# Side-chain preferences of a minibinder against a YdhG-like protein

The target was a YdhG-like domain-containing protein from Chloroflexota, or possibly one domain of it. The site comprised strands bearing Y56, T60, F77 and T110 in the sequence below, together with neighbouring loops and helices.

Target sequence: MPLHQDSPTVLSVIDGMTKKRRALVMRLREIVLSLGGVEERTLYDHFCREWTPAFYTRGTQLCHVHDFGADLRATMFVGMKTLEPFIMASDGLSLENHRMVAETPAPRNTKELRMPITSMKDVDEFVALVRVKWEFVHRAGV

Starting binder: MEVKDLKISKAHLEPGAALIELVLKDTNGEEYHTQYYVDTDKIKTLEDVKKFVKENPEEIIKEFLDEYNYYERYVYN

A model of the two together, with the target as the first chain:
Amino acid sequence: MPLHQDSPTVLSVIDGMTKKRRALVMRLREIVLSLGGVEERTLYDHFCREWTPAFYTRGTQLCHVHDFGADLRATMFVGMKTLEPFIMASDGLSLENHRMVAETPAPRNTKELRMPITSMKDVDEFVALVRVKWEFVHRAGV
Amino acid sequence: MEVKDLKISKAHLEPGAALIELVLKDTNGEEYHTQYYVDTDKIKTLEDVKKFVKENPEEIIKEFLDEYNYYERYVYN
């Protein structure tokens, strides 16, 4: 980790990805930012040894994206007692998304949804979940 | 590795949850950044986050080490 430098921008991190992964993450970024009230930053991740894009609304993390050598993975944290019931009540999600959320282990009443992103369909499925989390955070602020 | 120190670098409060950014230091002085997500209605302030981390360091370290060992085995070797 550089000692005297600010973290890189999300766009600069995306620019360093392979052409296909760049397109996928740029689309994900575009949709997530369009929700409104979304801020982006990068997090240094010792596991992938890279700066990773992360997106926040009202100080709450919506998601982050890891560019591993083997795969591209998008992640969203879900509280089992809080956000999960809101997700499961949502009519705007596919059966596949509902099943994945329901089946994700929650060892400490928390779920880490980890979705491999290999296509624009995967992006669309993931950002649908992000939108629900965004709605969850913003329901308290109305 | 053997973890010697655990510090909060940032916390993100959610309705009923918190995402805690942590820095762990091993006995060689190497620093590791990780995120720890907790779902509890008892965390409403930054002071609650500090109390949680102070009261649960072994569980936090164990989860980090489980993840760290997964990546060492799967991703890098």

The 77-residue binder faced the site with three strands and a helix. Each round altered the best design so far, termed the reference, and was compared with it. All structures and effects reported here came from a structural model and remain plausible but untested predictions.

## The first two strands and their connecting loop

Round 1 introduced G16->A at a binder loop glycine that grazed the target's T82. Provided this replacement was present, the binder's predicted hold loosened greatly. No reliable pose emerged, perhaps because the loop, as then arranged, needed glycine's flexibility.

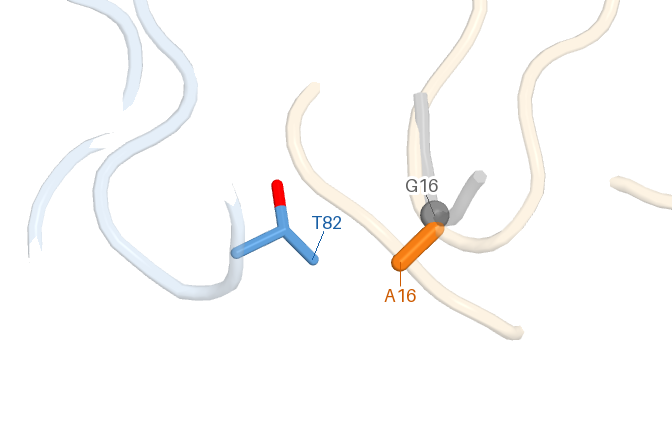
G16->A near target T82, with the old side chain gray, the new one orange and target residues blue. These views use one predicted model apiece and draw its polar contacts as dashes; the text counts only contacts that most of the models share.

Round 2 made A18->G in strand 2, where the alanine had no lasting target contact. With glycine in place, predicted binding fell sharply, and the model could not place the binder reliably. Contacts did not explain this, though glycine may have destabilised the strand.

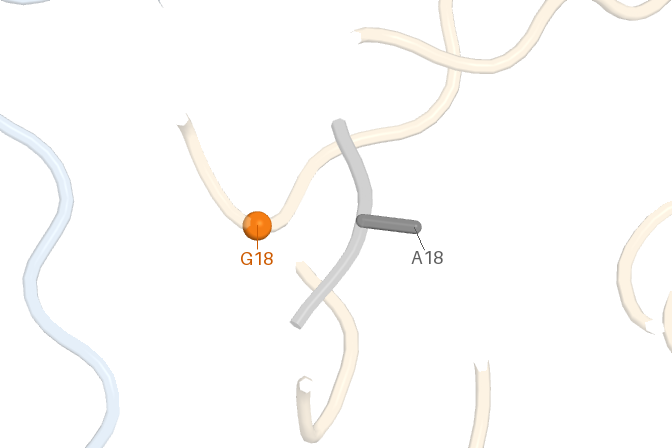
A18->G on the reference pose, with no target residue near enough to draw.

Round 3 combined L13->S + E21->R + T34->V + E67->R. The binder's L13 and T34 had brushed the target's T60 and F47, respectively. E21 had formed a salt bridge with target R41, and E67 one with R114 while resting on F47. In the presence of all four, modelled binding appeared greatly diminished, and the pose was unresolved. Two charge reversals facing arginines plausibly caused repulsion, but neither was tested alone.

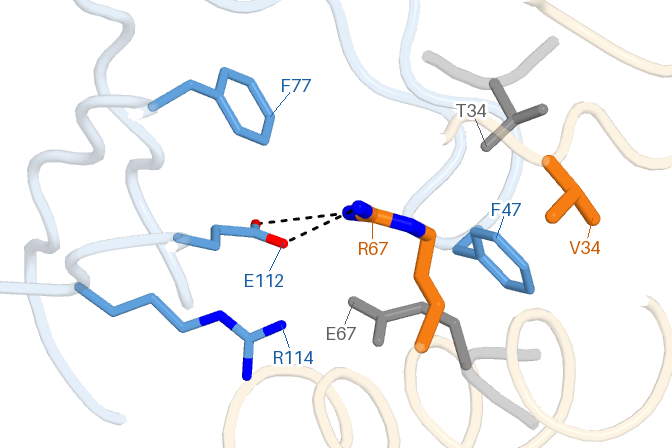
E67->R and T34->V with target F47, F77, E112 and R114.

Round 4 placed P15->L in the loop, where the proline lay against the target's F136. Provided leucine was present, the predicted hold loosened markedly, leaving no dependable pose. This version of the loop may have relied on proline's rigidity.

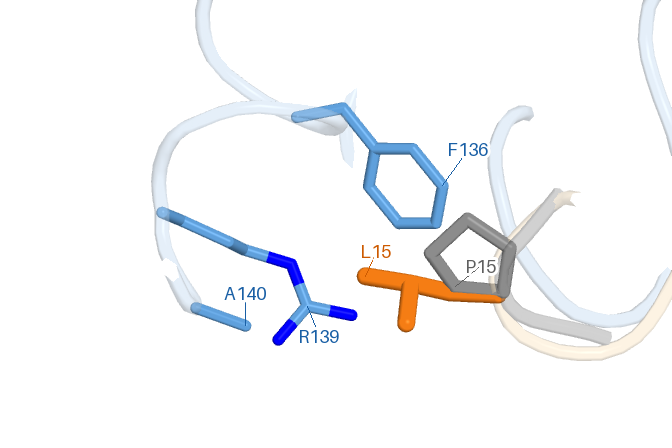
P15->L with target F136, R139 and A140.

Round 5 tested H12->E in strand 1. The histidine had rested on the target's Y56 and hydrogen-bonded to the backbone of G59. With glutamate in place, computed binding fell steeply, and no credible complex formed. Glutamate probably could neither mimic the ring nor donate that hydrogen bond.

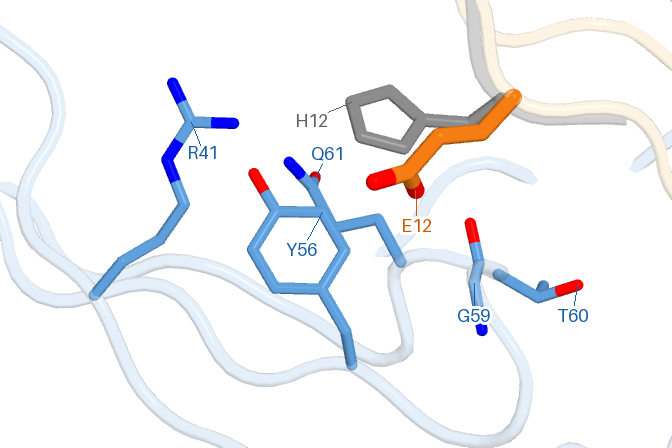
H12->E on the reference pose, with target R41, Y56, G59, T60 and Q61.

## The loop and the helix

Round 6 combined E14->D + G16->A + E31->L + Y76->H. The binder's E14 had lain on target T60 and paired with K133, G16 had grazed T82, and the backbone of E31 had bonded to H46. Y76, in the helix, had contacted F47 and R49 and hydrogen-bonded to the F47 backbone. In the presence of this set, predicted binding appeared enhanced, and the variant became the reference.

The pose shifted. The binder's A16 now made backbone hydrogen bonds to target G79 and T82 and touched F136. A17 met F77 and bonded through its backbone to T110, while A18 reached N109. L31 and H76 kept their predecessors' hydrogen bonds, and H76 still touched R49, but D14 only skimmed T60, Q61 and K133. The H12–Y56 and P15–F136 contacts disappeared, as did an unfavourable approach of binder K10 to target R41. The reseated loop probably helped, but no single replacement could be credited, and G16->A alone had fared badly.

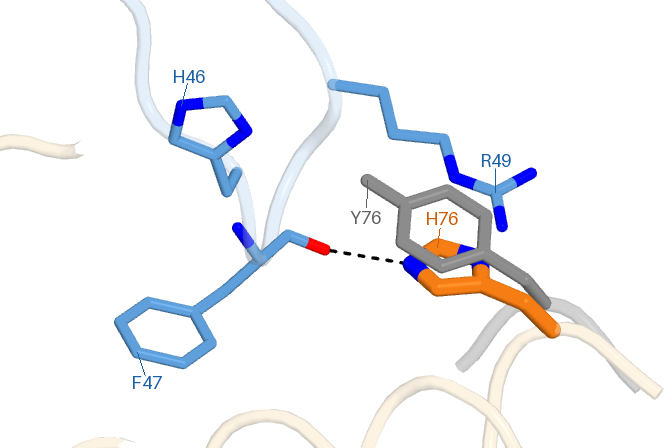
Y76->H with target H46, F47 and R49, the old binder laid onto the new pose.

Round 7 made A17->G, at the loop alanine contacting target F77 and T110. Provided glycine was present, the predicted hold loosened drastically, and the binder found no settled position. Removing the methyl group probably cost both packing and loop rigidity.

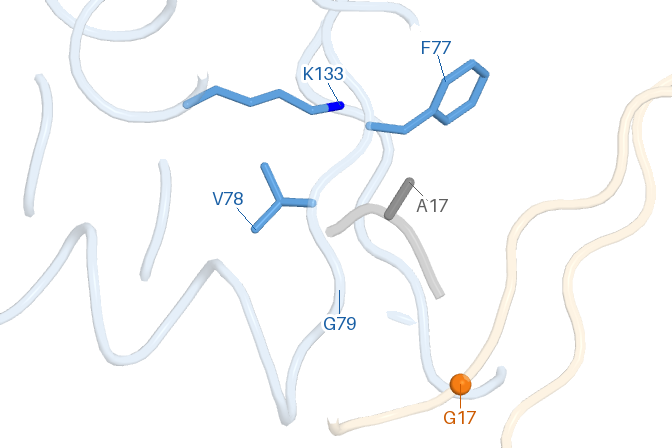
A17->G on the reference pose, with target F77, V78, G79 and K133.

Round 8 introduced Y71->F in the helix, where the tyrosine leaned on the target's F47. With phenylalanine in place, predicted binding fell. The ring still met F47, so the contacts left the value of the lost hydroxyl unexplained.

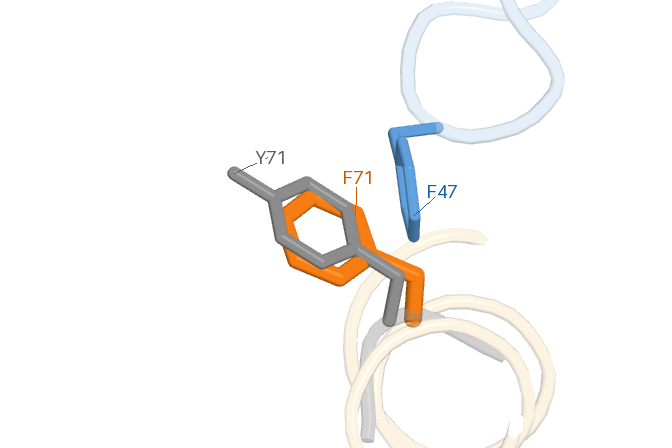
Y71->F beside target F47.

Round 9 combined D14->R + A16->G + A18->G + Y68->E. The binder's D14 had skimmed target T60, Q61 and K133, and A16 had engaged G79, T82 and F136. A18 had contacted N109 and T110, and Y68 had rested on H46. In their joint presence, modelled binding appeared much diminished, with no trustworthy pose. A slacker loop, a positive charge near K133 or the lost aromatic contact could each have contributed.

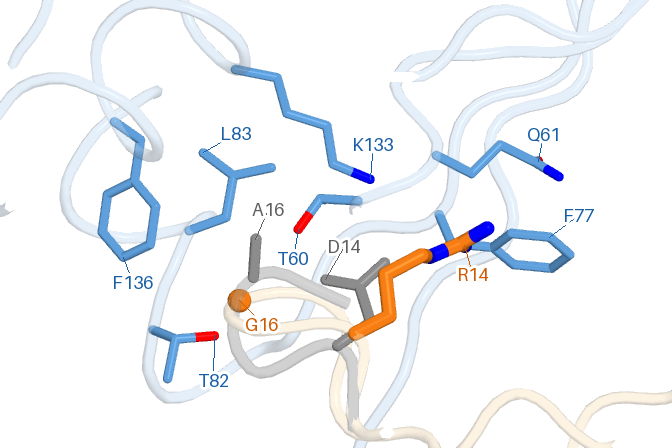
A16->G and D14->R on the reference pose, with target T60, F77, T82, K133 and F136.

Round 10 combined A16->I + L31->I + E63->M + H76->Q. Besides the loop contacts of A16, this involved the backbone bond from binder L31 to target H46, the salt bridge from E63 to R108, and the contacts of H76 with F47 and R49. Provided all four were present, the predicted hold loosened. I16 and I31 kept their backbone bonds and added packing, I16 on target L83 and V137 and I31 on H4, while binder Y71 bonded to the F47 backbone. However, M63 hardly reached R108 and Q76 made no stable contact, losses that may have outweighed the gains.

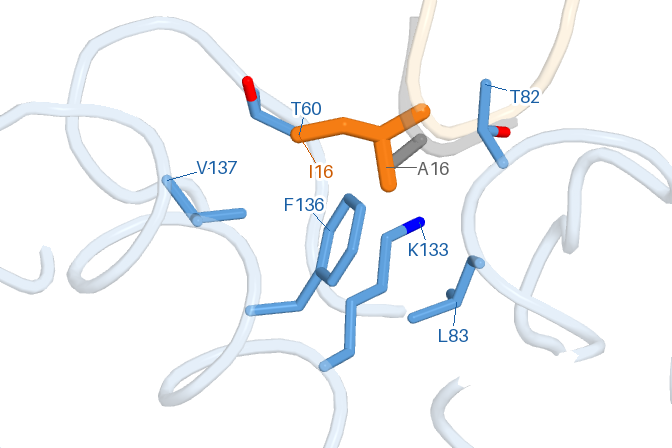
A16->I with target T82, L83, K133, F136 and V137.

Round 11 made D39->N in the loop after strand 3, where the aspartate paired with the target's K81 and touched N109. With asparagine in place, predicted binding fell heavily, and the pose became uncertain. Since the two residues are similar in size, the negative charge was probably what mattered.

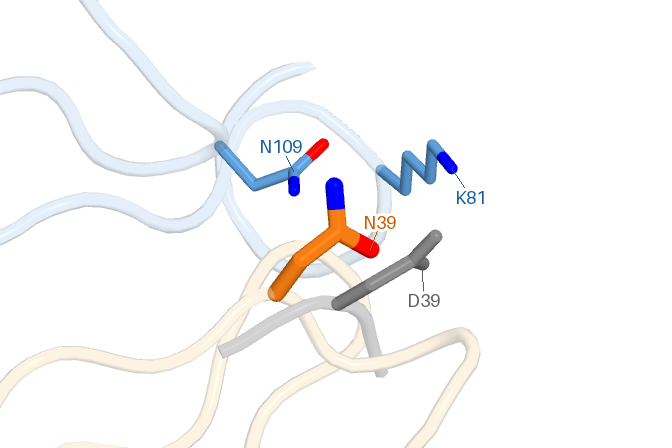
D39->N on the reference pose, with target K81 and N109.

## The sheet face and its surroundings

Round 12 tested Q35->I in strand 3, where the glutamine lay on the target's F77. In the presence of isoleucine, computed binding appeared enhanced, and this design became the reference. I35 touched the same ring, and its nonpolar, β-branched side chain probably suited both that partner and the strand.

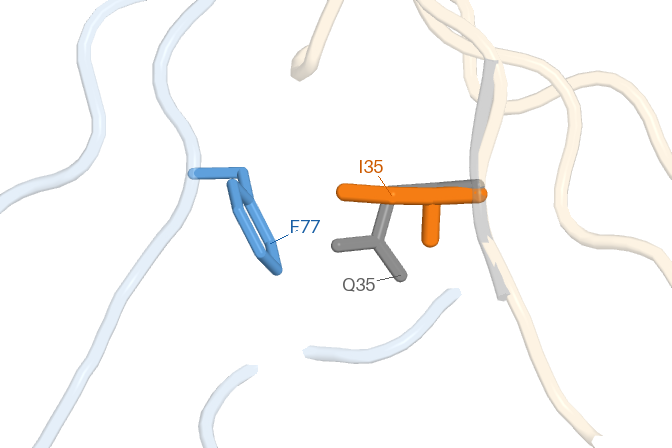
Q35->I beside target F77.

Round 13 introduced L31->Y, at the strand 3 leucine whose backbone bonded to target H46. Provided tyrosine was present, the predicted hold remained about the same, and the reference was retained. Y31 gave up that bond and rested on target H4, while binder H12 gained a hydrogen bond to T60, apparently an even exchange.

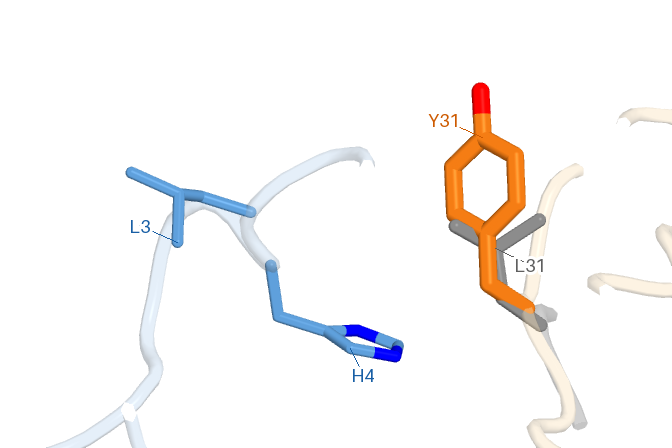
L31->Y with target L3 and H4.

Round 14 returned to P15->L, with the proline now bonded through its backbone to target T82. With leucine in place, predicted binding rose, giving a new reference. L15 kept that bond, binder H12 gained packing and a hydrogen bond at T60, and A16 reached K133. The benefit therefore seemed indirect. Unlike in round 4, proline no longer lay on F136, and removing it may have let the loop settle.

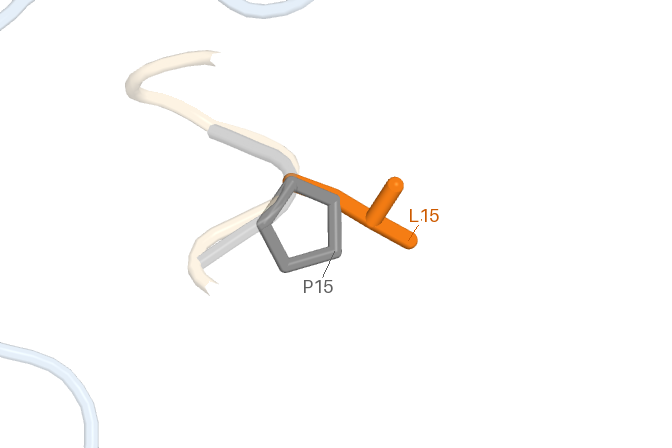
P15->L, with no target residue near enough to draw.

Round 15 made E67->I in the helix, where the glutamate rested on target F47. In the presence of isoleucine, modelled binding appeared essentially unaffected, and the replacement was not kept. I67 also touched F47, suggesting that charge mattered little here in this pose.

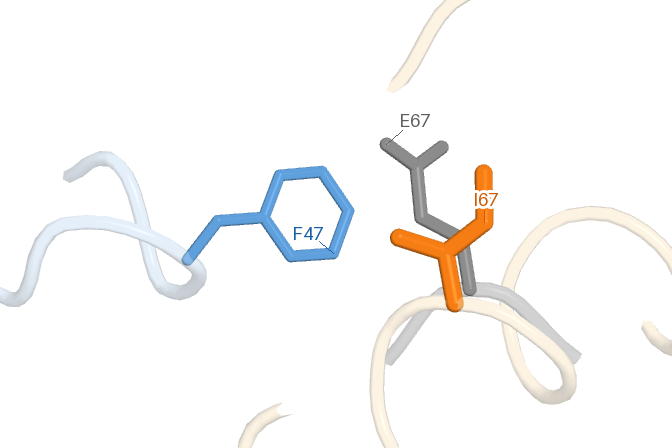
E67->I beside target F47.

Round 16 tested A17->M, again at the alanine contacting target F77 and T110. Provided methionine was present, the predicted hold loosened greatly. M17 kept both contacts and reached Q61, and the binder's K10, H33 and Y37 gained packing on target M1, L3 and F77, respectively. However, H12 left T60 and D14 lost a salt bridge with K133. The long side chain probably displaced strand 1. Together with round 7, this suggested a space suited to a methyl group.

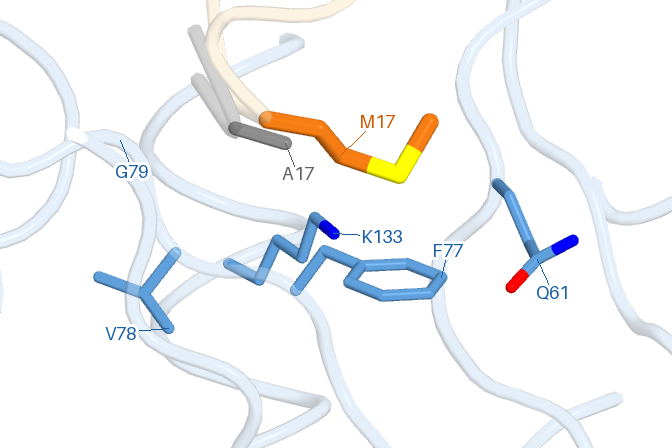
A17->M with target Q61, F77, V78, G79 and K133.

Round 17 introduced E67->M at the helix glutamate lying on target F47. With methionine in place, predicted binding stayed roughly level, and the reference stood. M67 preserved the contact, which apparently tolerated several shapes.

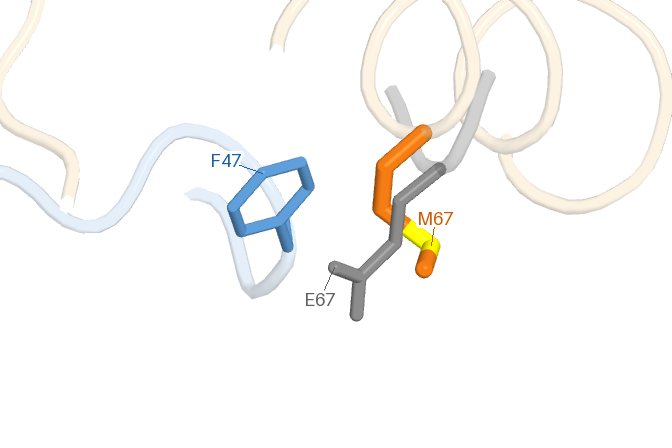
E67->M beside target F47.

Round 18 made V23->I in strand 2, where the valine had no persistent target contact. In the presence of isoleucine, computed binding appeared little changed, and the replacement was not adopted. I23 only brushed target L3, probably too lightly to matter.

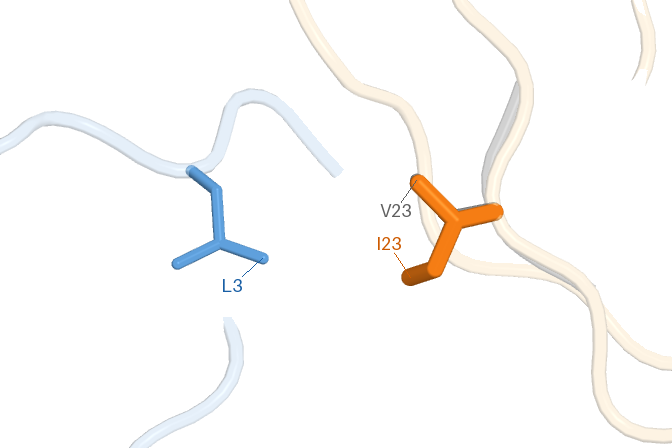
V23->I beside target L3.

## The interface as a whole

The best design came from round 14 and carried E14->D + P15->L + G16->A + E31->L + Q35->I + Y76->H. Its predicted binding was far better than that of the starting design, and its interface was modelled with confidence.

Final binder: MEVKDLKISKAHLDLAAALIELVLKDTNGELYHTIYYVDTDKIKTLEDVKKFVKENPEEIIKEFLDEYNYYERYVHN

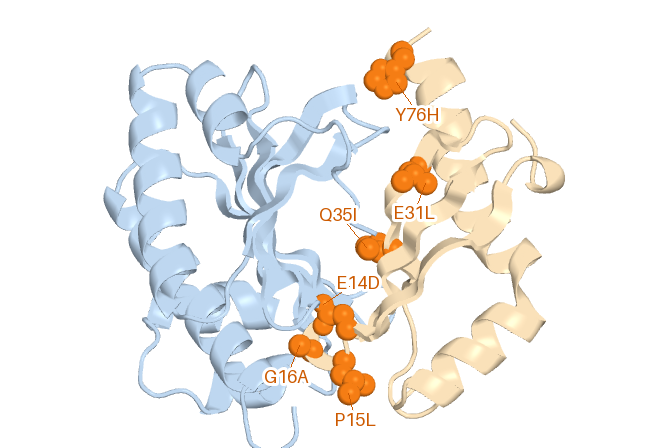
The final complex, with the target pale blue, the binder pale orange and side chains differing from the start as orange spheres.

The predictions favoured a binder whose residues 15–18 offered backbone hydrogen bonds to target G79, T82 and T110. In this pose they preferred alanine at 17 and leucine over proline at 15, and the best design had alanine at 16 and 18. Target F77 was best served by nonpolar partners, namely binder A17, L19 and I35. Binder H12 anchored strand 1 at G59 and T60, and acidic residues at 14, 39 and 63 met target K133, K81 and R108, with direct support for the charge at 39. Around target F47, the predictions preferred tyrosine to phenylalanine at binder position 71 and accepted histidine at 76, while positions 67, 23 and 31 tolerated the single replacements tried.

They disfavoured glycine at 17 or 18, a long side chain at 17, glutamate at 12 and a neutral amide at 39, and probably also positive charges facing the target's basic residues. Preferences at 15 and 16 appeared to depend on the surrounding sequence and pose.